How does an antibody grip a helical surface crowded with charge? On this HEAT repeat domain-containing protein from Streptomyces rochei, aspartates and glutamates mingle with arginines, a few valines and a tryptophan. Covering charged groups strips away their water, a cost the binder has to repay.

Target sequence: ERWPDREDAYTTVLDTARNPNTNDDTRDVAVRVLAERWPDREDAYTTVLDTARNPNTNDDTRDVAVQALGEWWSDREDAYTTVLDIARNPNTNDDTRTAAVRALGEQWPDREDTYTTVLDIARNPNAASRGFAMHVLGDRWPDRE

Starting antibody Fv: VH: EVQLQESGPSLVKPSQTLSLTCSVTGDSADRLLISWIRKFPGNKLEYMGYISRTGIPFYHPSLKSRISITRDTSKNQHYLQLSSVTTEDTATYYCANFPQEYWGEGTLVTVSA VL: DIVLTQSPATLSVTPGDSVSLSCRASQSVRLFLHWYQQKSHESPRLLIKYASMLESGIPSRFSGSGSGTDFTLSINSVETEDFGMYFCQQVGYNPWTFGGGTKLEIK

Here is the predicted structure of the unmutated complex.
């Protein structure tokens, strides 16, 4: 009964995350579960990475993907650059930018590009994420300017 | 197949630092991310934080000034330190994997003069 | 912090009864809600994850439903081993938070 339950479970969750007809809330769970259960599977990583990178992905699902990249794949350079690019892209919506800034501050505070990116957002008087970026600056870099 | 076990002193005096160790054994123990949770008298549970794959801790905001979560990946041991304790820190302390499928047995820590 | 309010605080039932336990969130947590059972002198046991996904090894008399702010744990035909504390936990937004618990006790 356990065989092949785990592989069947994996392929089911993977297909759920990838299927464009999947309900948004269900896809959110599928993306989260891929990272939690199968962080060592390359297809799980690339599915979550592609979800975060696709600007047509529902905002809540992108938030889940961005957080999962930081929580489970913070050692992957393309996970970092993906989240960094989301935070920097002027076309990123305000909620997704806030999720990216949060992930950067929580998971990559020691990278200089993280600091400069969060600082630039905090200095932009028109950025909706400015207040949150200022909070992250004070939290992670209290001794810097 | 995965086992988590908390260890440390059961009695700590006010103003001292509470120090606990979570030892993780079993298959894939080196891959688990570990969270700390405590249960107060009266059945209130509080998620305290975890440490990321690259060693960056996340802390509950209310604990941030007093908490340290660290690890030794070579020993599969995780450490909780909570400074300046008061009687309000009396609780059963648990380690659990992130996202809390496996829990340690818990250890009661009493803060009393 | 997202506050989870569990009701009732205590539920007294006879084995064989069916019960529903409520967990309400102060803001939407979508489907990111887990349910735990904790018996005296034991660690919490994960029952339901993501609102409705029954954890492996948990009897099918347990089920979960809900989304957003309103969630229900149901136990069909309570058995004597089911008495104890039940907690919900939201895992959608940091910091993760737990509800205050419902005590299920024998009448």

Numbering is sequential along each chain, and residues without a chain label belong to the target. All structures and outcomes are computed predictions, with no experimental confirmation.

What happens when heavy-chain phenylalanine 98, in CDR-H3, changes to arginine? The candidate is superior by the score and becomes the running best. Phenylalanine rests against the target's Glu71 and Trp72. Arginine keeps the tryptophan contact and adds a salt bridge to Glu71, so the likely benefit is giving that carboxylate a charged partner.

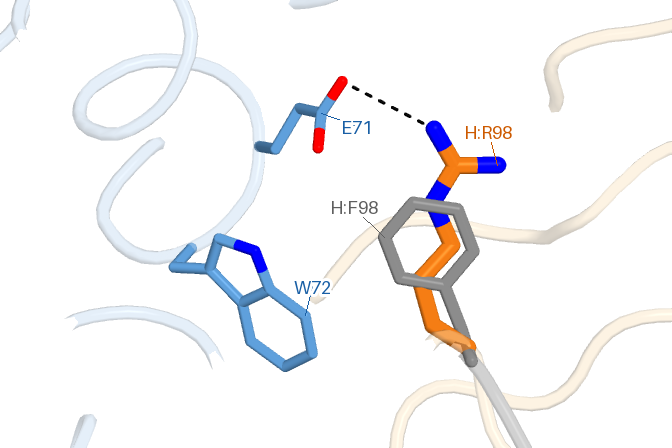
Heavy-chain phenylalanine 98 (gray) to arginine (orange), with target Glu71 and Trp72 in blue. Only one of the repeated predictions is pictured each time, with dashes for its possible hydrogen bonds; the description keeps to bonds found in a majority of the models.

How about heavy-chain phenylalanine 58 to aspartate in CDR-H2, with light-chain arginine 30 to asparagine in CDR-L1? By the score this pair is inferior, and it is dropped. Where phenylalanine grazed Glu106, aspartate brings a like charge, although it also pairs with Arg140. The short, neutral asparagine gives up arginine's salt bridges to Asp28 and Asp60. Either mutation could be responsible.

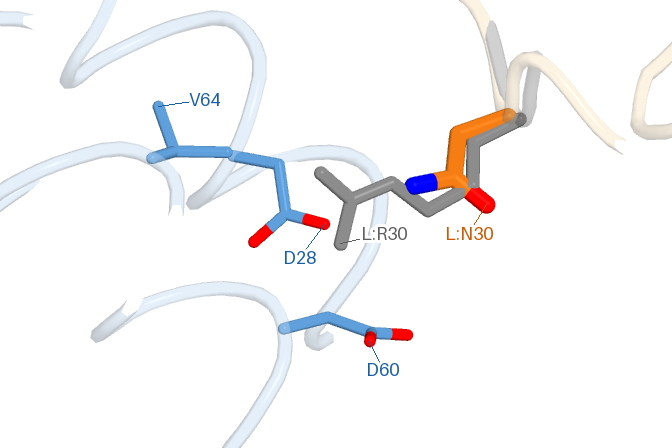
Light-chain arginine 30 to asparagine, near target Asp28, Asp60 and Val64.

What comes of heavy-chain glutamate 101 to aspartate in CDR-H3, plus light-chain tyrosine 93 to arginine in CDR-L3? The result is superior by the score, and both carry forward. The shorter acid retains a salt bridge to Arg37 but loses one to Arg2. The new arginine, replacing a tyrosine with no lasting contact, sits near the similarly charged Arg102. Neither change obviously explains the gain. It may arise elsewhere, as heavy-chain Arg53 now pairs with Asp40 and heavy-chain Thr54 hydrogen-bonds to Ser74.

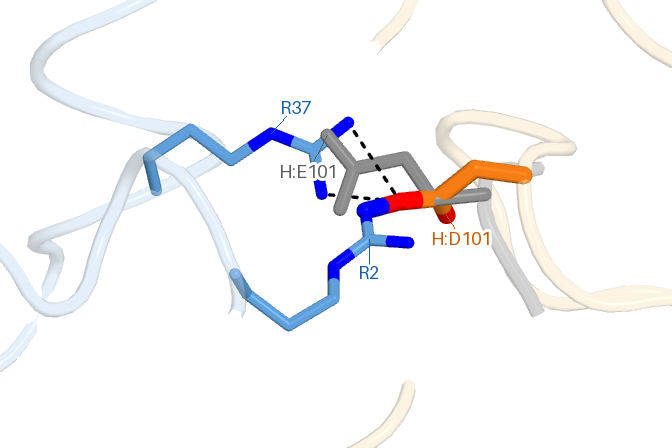
Heavy-chain glutamate 101 to aspartate, with target Arg2 and Arg37.

How does the design take heavy-chain leucine 33 to methionine in CDR-H1, heavy-chain serine 52 to glutamate in CDR-H2 and light-chain phenylalanine 32 to glutamate in CDR-L1? It is far inferior by the score, so the running best stands. Methionine touches Glu71 as well as Trp72, and heavy-chain Glu52 gains a hydrogen bond to Ser74. On the light chain, however, a ring lying across Asp28, Arg32 and Val64 gives way to an acid beside Asp28. Lost packing and repulsion plausibly outweigh its new salt bridge to Arg32.

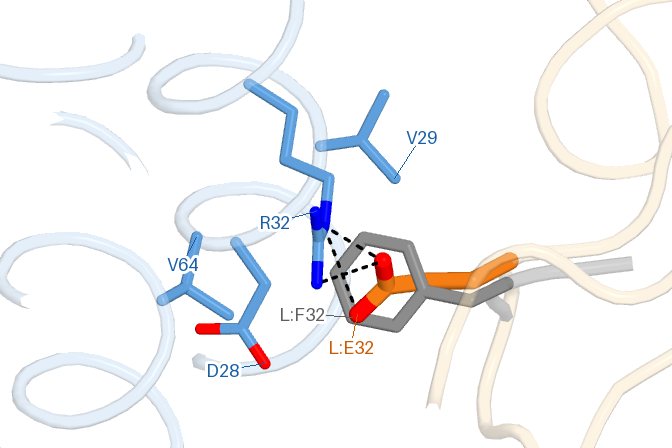
Light-chain phenylalanine 32 to glutamate, among target Asp28, Val29, Arg32 and Val64.

What does light-chain serine 52 to asparagine do in CDR-L2? The score is essentially unchanged, and the mutation is not kept. Neither side chain makes sustained contact with the target, which probably explains the indifference.

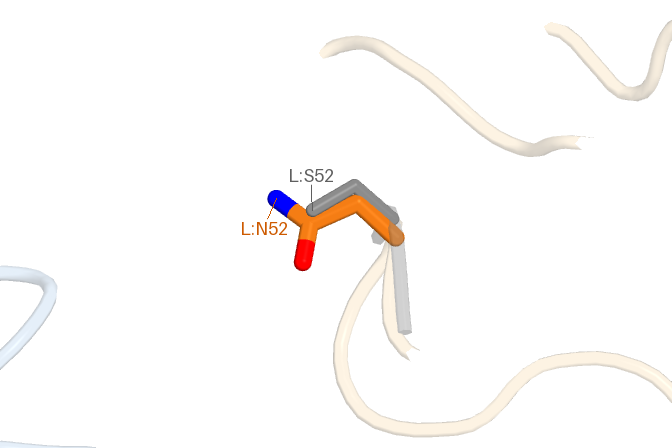
Light-chain serine 52 to asparagine, with no target residue near enough to show.

And heavy-chain arginine 98 to tyrosine? This candidate is far inferior by the score, and arginine stays. Tyrosine still lies against Glu71 and Trp72, but offers Glu71 a neutral hydrogen bond in place of a salt bridge. With both phenylalanine and tyrosine trailing arginine in single-mutation comparisons, positive charge appears to be what counts here.

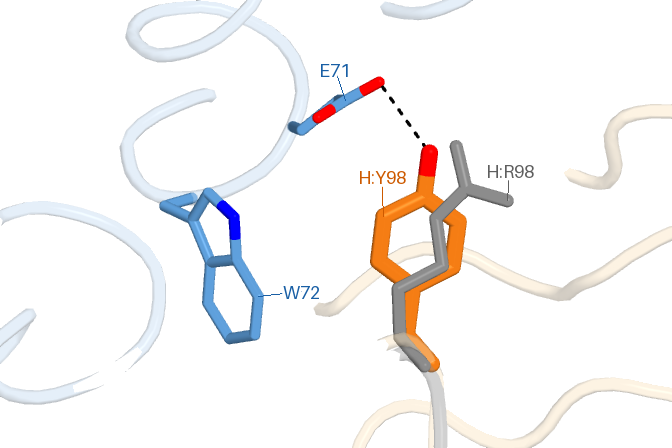
Heavy-chain arginine 98 to tyrosine, beside target Glu71 and Trp72.

What follows from heavy-chain arginine 31 to tyrosine in CDR-H1, heavy-chain aspartate 101 to glutamine and light-chain tyrosine 50 to lysine in CDR-L2? The trio proves far inferior by the score and is discarded. The heavy-chain mutations remove salt bridges to Asp40 and Arg37, while the light chain loses a ring that covers Val29, Arg32 and Val33 and hydrogen-bonds to Glu36. The antibody is modelled in a different pose, with the lysine reaching Ser74 and Gln107, suggesting that the old contacts together help position it.

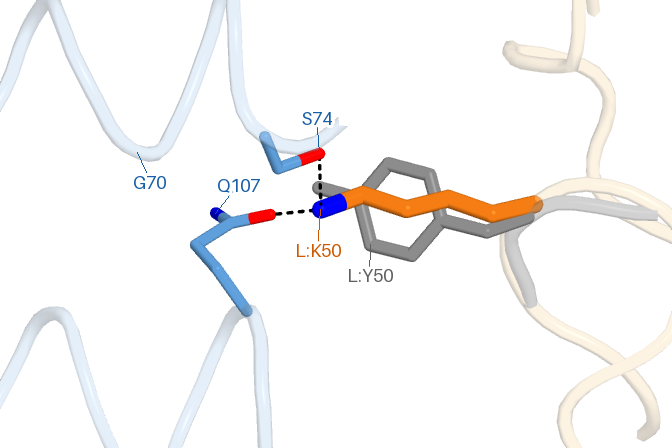
Light-chain tyrosine 50 to lysine, with the old binder overlaid on the new pose near target Gly70, Ser74 and Gln107.

Where do heavy-chain tyrosine 50 to leucine and arginine 53 to aspartate, both in CDR-H2, lead alongside light-chain asparagine 94 to lysine in CDR-L3? They give a candidate far inferior by the score, and none is retained. In the running best, the tyrosine hydrogen-bonds to Gln107, the arginine engages Asp40 and the Trp72 backbone, and the asparagine hydrogen-bonds to Glu106. Disrupting these links may be costly, but the mutant cannot be placed reliably, so its contacts are unknown.

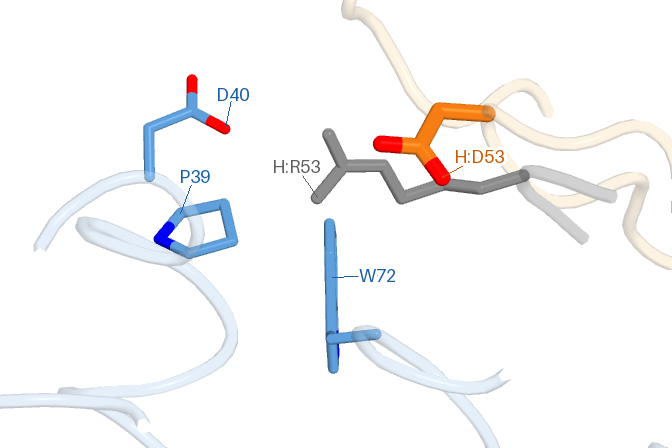
Heavy-chain arginine 53 to aspartate, overlaid on the earlier pose beside target Pro39, Asp40 and Trp72.

How do heavy-chain arginine 31 to glutamate and aspartate 101 to phenylalanine fare together? They are inferior by the score, leaving the running best in place. The target's Asp40 now faces another acid instead of an arginine, and Arg37 loses its partner to a ring that only skims Glu36. Poorer charge matching is the likely cause, though the blame cannot be divided.

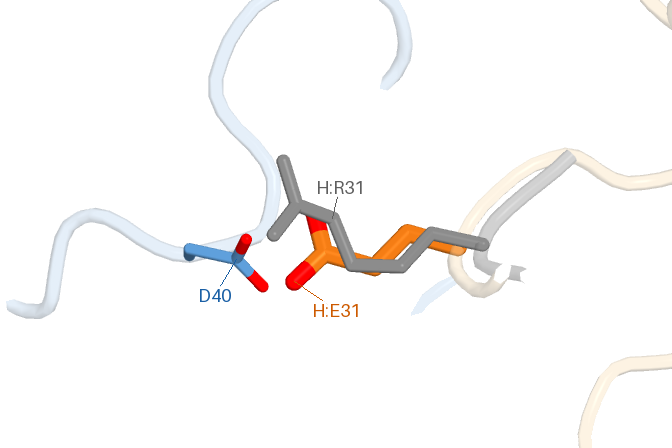
Heavy-chain arginine 31 to glutamate, next to target Asp40.

What about heavy-chain tyrosine 102 to isoleucine in CDR-H3? The two designs are about level by the score, so tyrosine remains. It has no consistent target contact, and isoleucine merely brushes Arg2, suggesting a peripheral position.

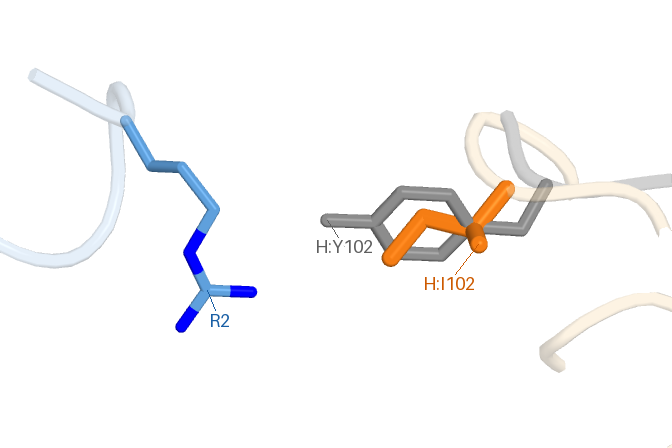
Heavy-chain tyrosine 102 to isoleucine, with target Arg2.

What is the effect of heavy-chain leucine 33 to isoleucine and serine 52 to lysine, with light-chain glycine 92 to leucine in CDR-L3? Superior by the score, this candidate becomes the running best with all three mutations. Isoleucine keeps the contact with Trp72, and light-chain Leu92, like glycine, hardly reaches Arg32. Serine only grazed Gln107, whereas the long lysine lies along Glu71 and donates hydrogen bonds to Ser74, Gln107 and the Gly70 backbone. Heavy-chain Tyr50 and light-chain Asn94 also gain hydrogen bonds to Glu71, while heavy-chain Arg53 releases Asp40. Lysine is a plausible contributor, but it is never tested alone.

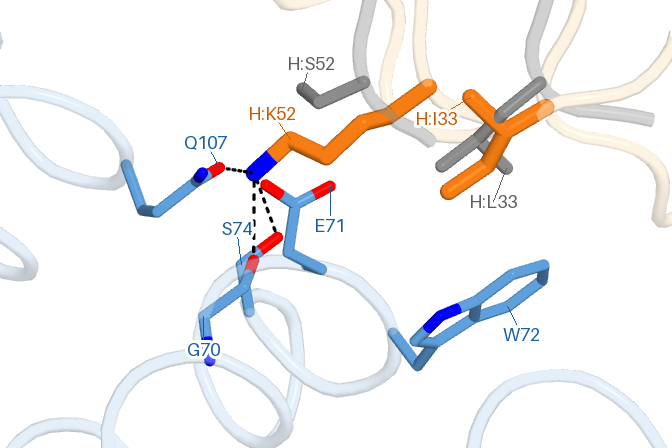
Heavy-chain serine 52 to lysine and leucine 33 to isoleucine, with target Gly70, Glu71, Trp72, Ser74 and Gln107.

What if heavy-chain arginine 31 goes to lysine, heavy-chain arginine 53 to tyrosine and light-chain leucine 92 to phenylalanine? The score hardly moves, and the mutations are set aside. Lysine fails to keep the salt bridge to Asp40, hinting that this link is dispensable here. Both new rings stay at the fringe of the interface, like the residues they replace.

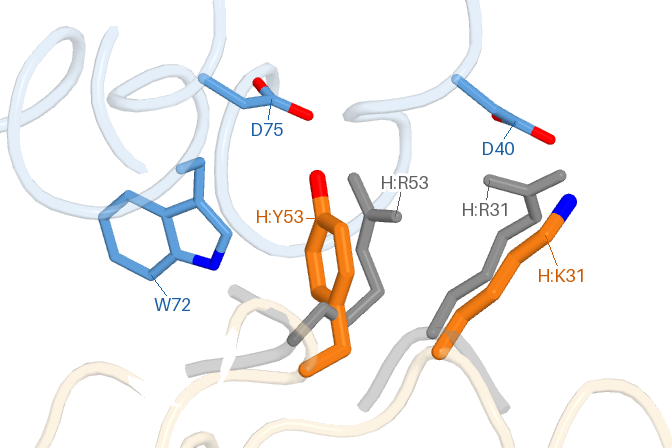
Heavy-chain arginine 31 to lysine and arginine 53 to tyrosine, near target Asp40, Trp72 and Asp75.

How does heavy-chain proline 99 to glutamine, in CDR-H3, compare? It roughly ties with the running best, which keeps its proline. Glutamine preserves the packing against Glu36 and Arg37, reaches Trp72 and hydrogen-bonds to the Glu36 backbone. The contacts do not explain why these additions bring no gain.

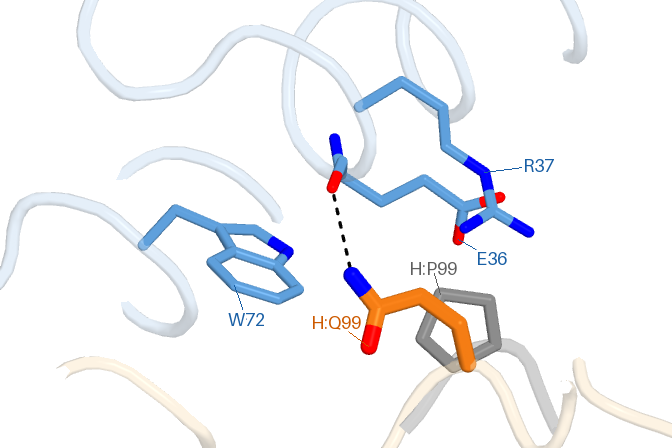
Heavy-chain proline 99 to glutamine, with target Glu36, Arg37 and Trp72.

What do light-chain valine 91 to isoleucine and arginine 93 to methionine do in CDR-L3? By the score the pair is far inferior, and neither survives. Isoleucine maintains valine's backbone hydrogen bond to Arg32. In the running best, light-chain Arg93 now forms a salt bridge with Asp63 and leans against Arg102 despite their like charges. Methionine loses the bridge and most of that packing. This seems the likelier cause, although the bulkier isoleucine may contribute.

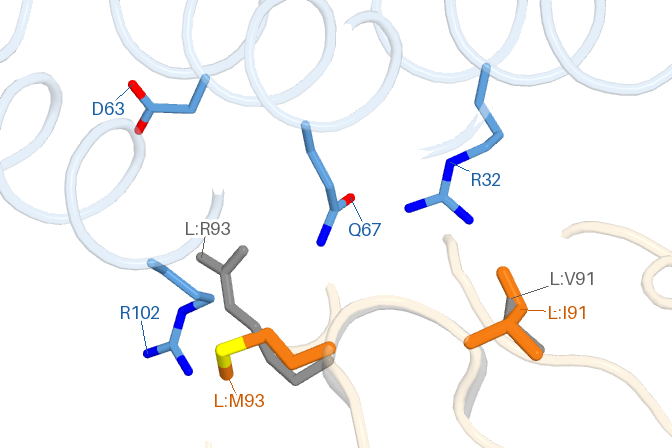
Light-chain arginine 93 to methionine and valine 91 to isoleucine, with target Arg32, Asp63, Gln67 and Arg102.

How does a candidate with heavy-chain arginine 31 to phenylalanine, isoleucine 33 to leucine and arginine 53 to leucine perform? It is comparable by the score and is not adopted. Phenylalanine touches Asp40 without a salt bridge, heavy-chain Leu33 still meets Trp72, and heavy-chain Leu53 gives up only a glancing contact with Asp75. These positions seem fairly tolerant.

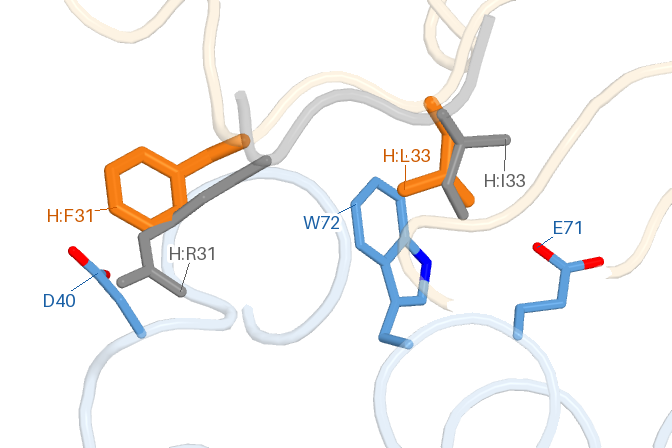
Heavy-chain arginine 31 to phenylalanine and isoleucine 33 to leucine, near target Asp40, Glu71 and Trp72.

The overall best design carries heavy-chain Ile33, Lys52, Arg98 and Asp101, with light-chain Leu92 and Arg93. It is far superior to the start by the score, and its interface is predicted with confidence.

Final sequence: VH: EVQLQESGPSLVKPSQTLSLTCSVTGDSADRLIISWIRKFPGNKLEYMGYIKRTGIPFYHPSLKSRISITRDTSKNQHYLQLSSVTTEDTATYYCANRPQDYWGEGTLVTVSA VL: DIVLTQSPATLSVTPGDSVSLSCRASQSVRLFLHWYQQKSHESPRLLIKYASMLESGIPSRFSGSGSGTDFTLSINSVETEDFGMYFCQQVLRNPWTFGGGTKLEIK

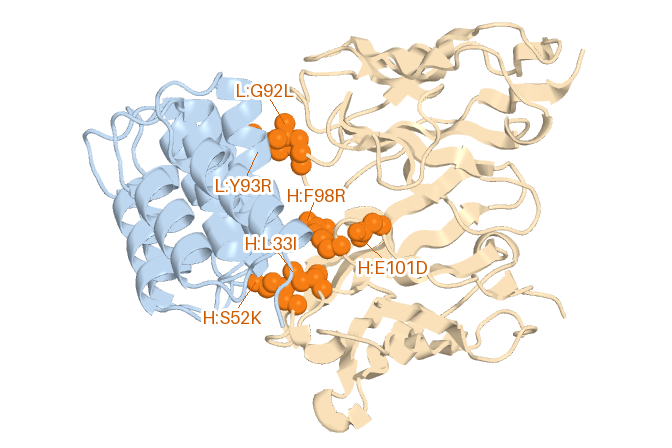
The final complex, with the target pale blue, the binder pale orange and the mutated side chains as orange spheres.

So what does this target want? The predictions favor long, positive side chains aimed at particular acids. The clearest case is heavy-chain Arg98 at Glu71. Combined mutations also support light-chain Arg30 at Asp28, Asp60 and Asp63, light-chain Arg93 at Asp63, and heavy-chain Lys52 among the hydrogen-bond acceptors around Gly70. Charge matching is local, however, and Arg37 appears best served by an acid at heavy-chain position 101.

Between the charges, the favored designs keep light-chain Phe32 and Tyr50 as aromatic cover for Arg32 and the nearby valines, a branched hydrophobic residue at heavy-chain position 33 against Trp72, and hydrogen bonds from heavy-chain Tyr50 and light-chain Asn94. The predictions argue against placing acids beside Asp28, Asp40 or Glu106, neutralizing the central arginines, or trading the light-chain rings for charges. Mutations at peripheral sites, such as light-chain position 52 and heavy-chain position 102, are expected to do little for binding.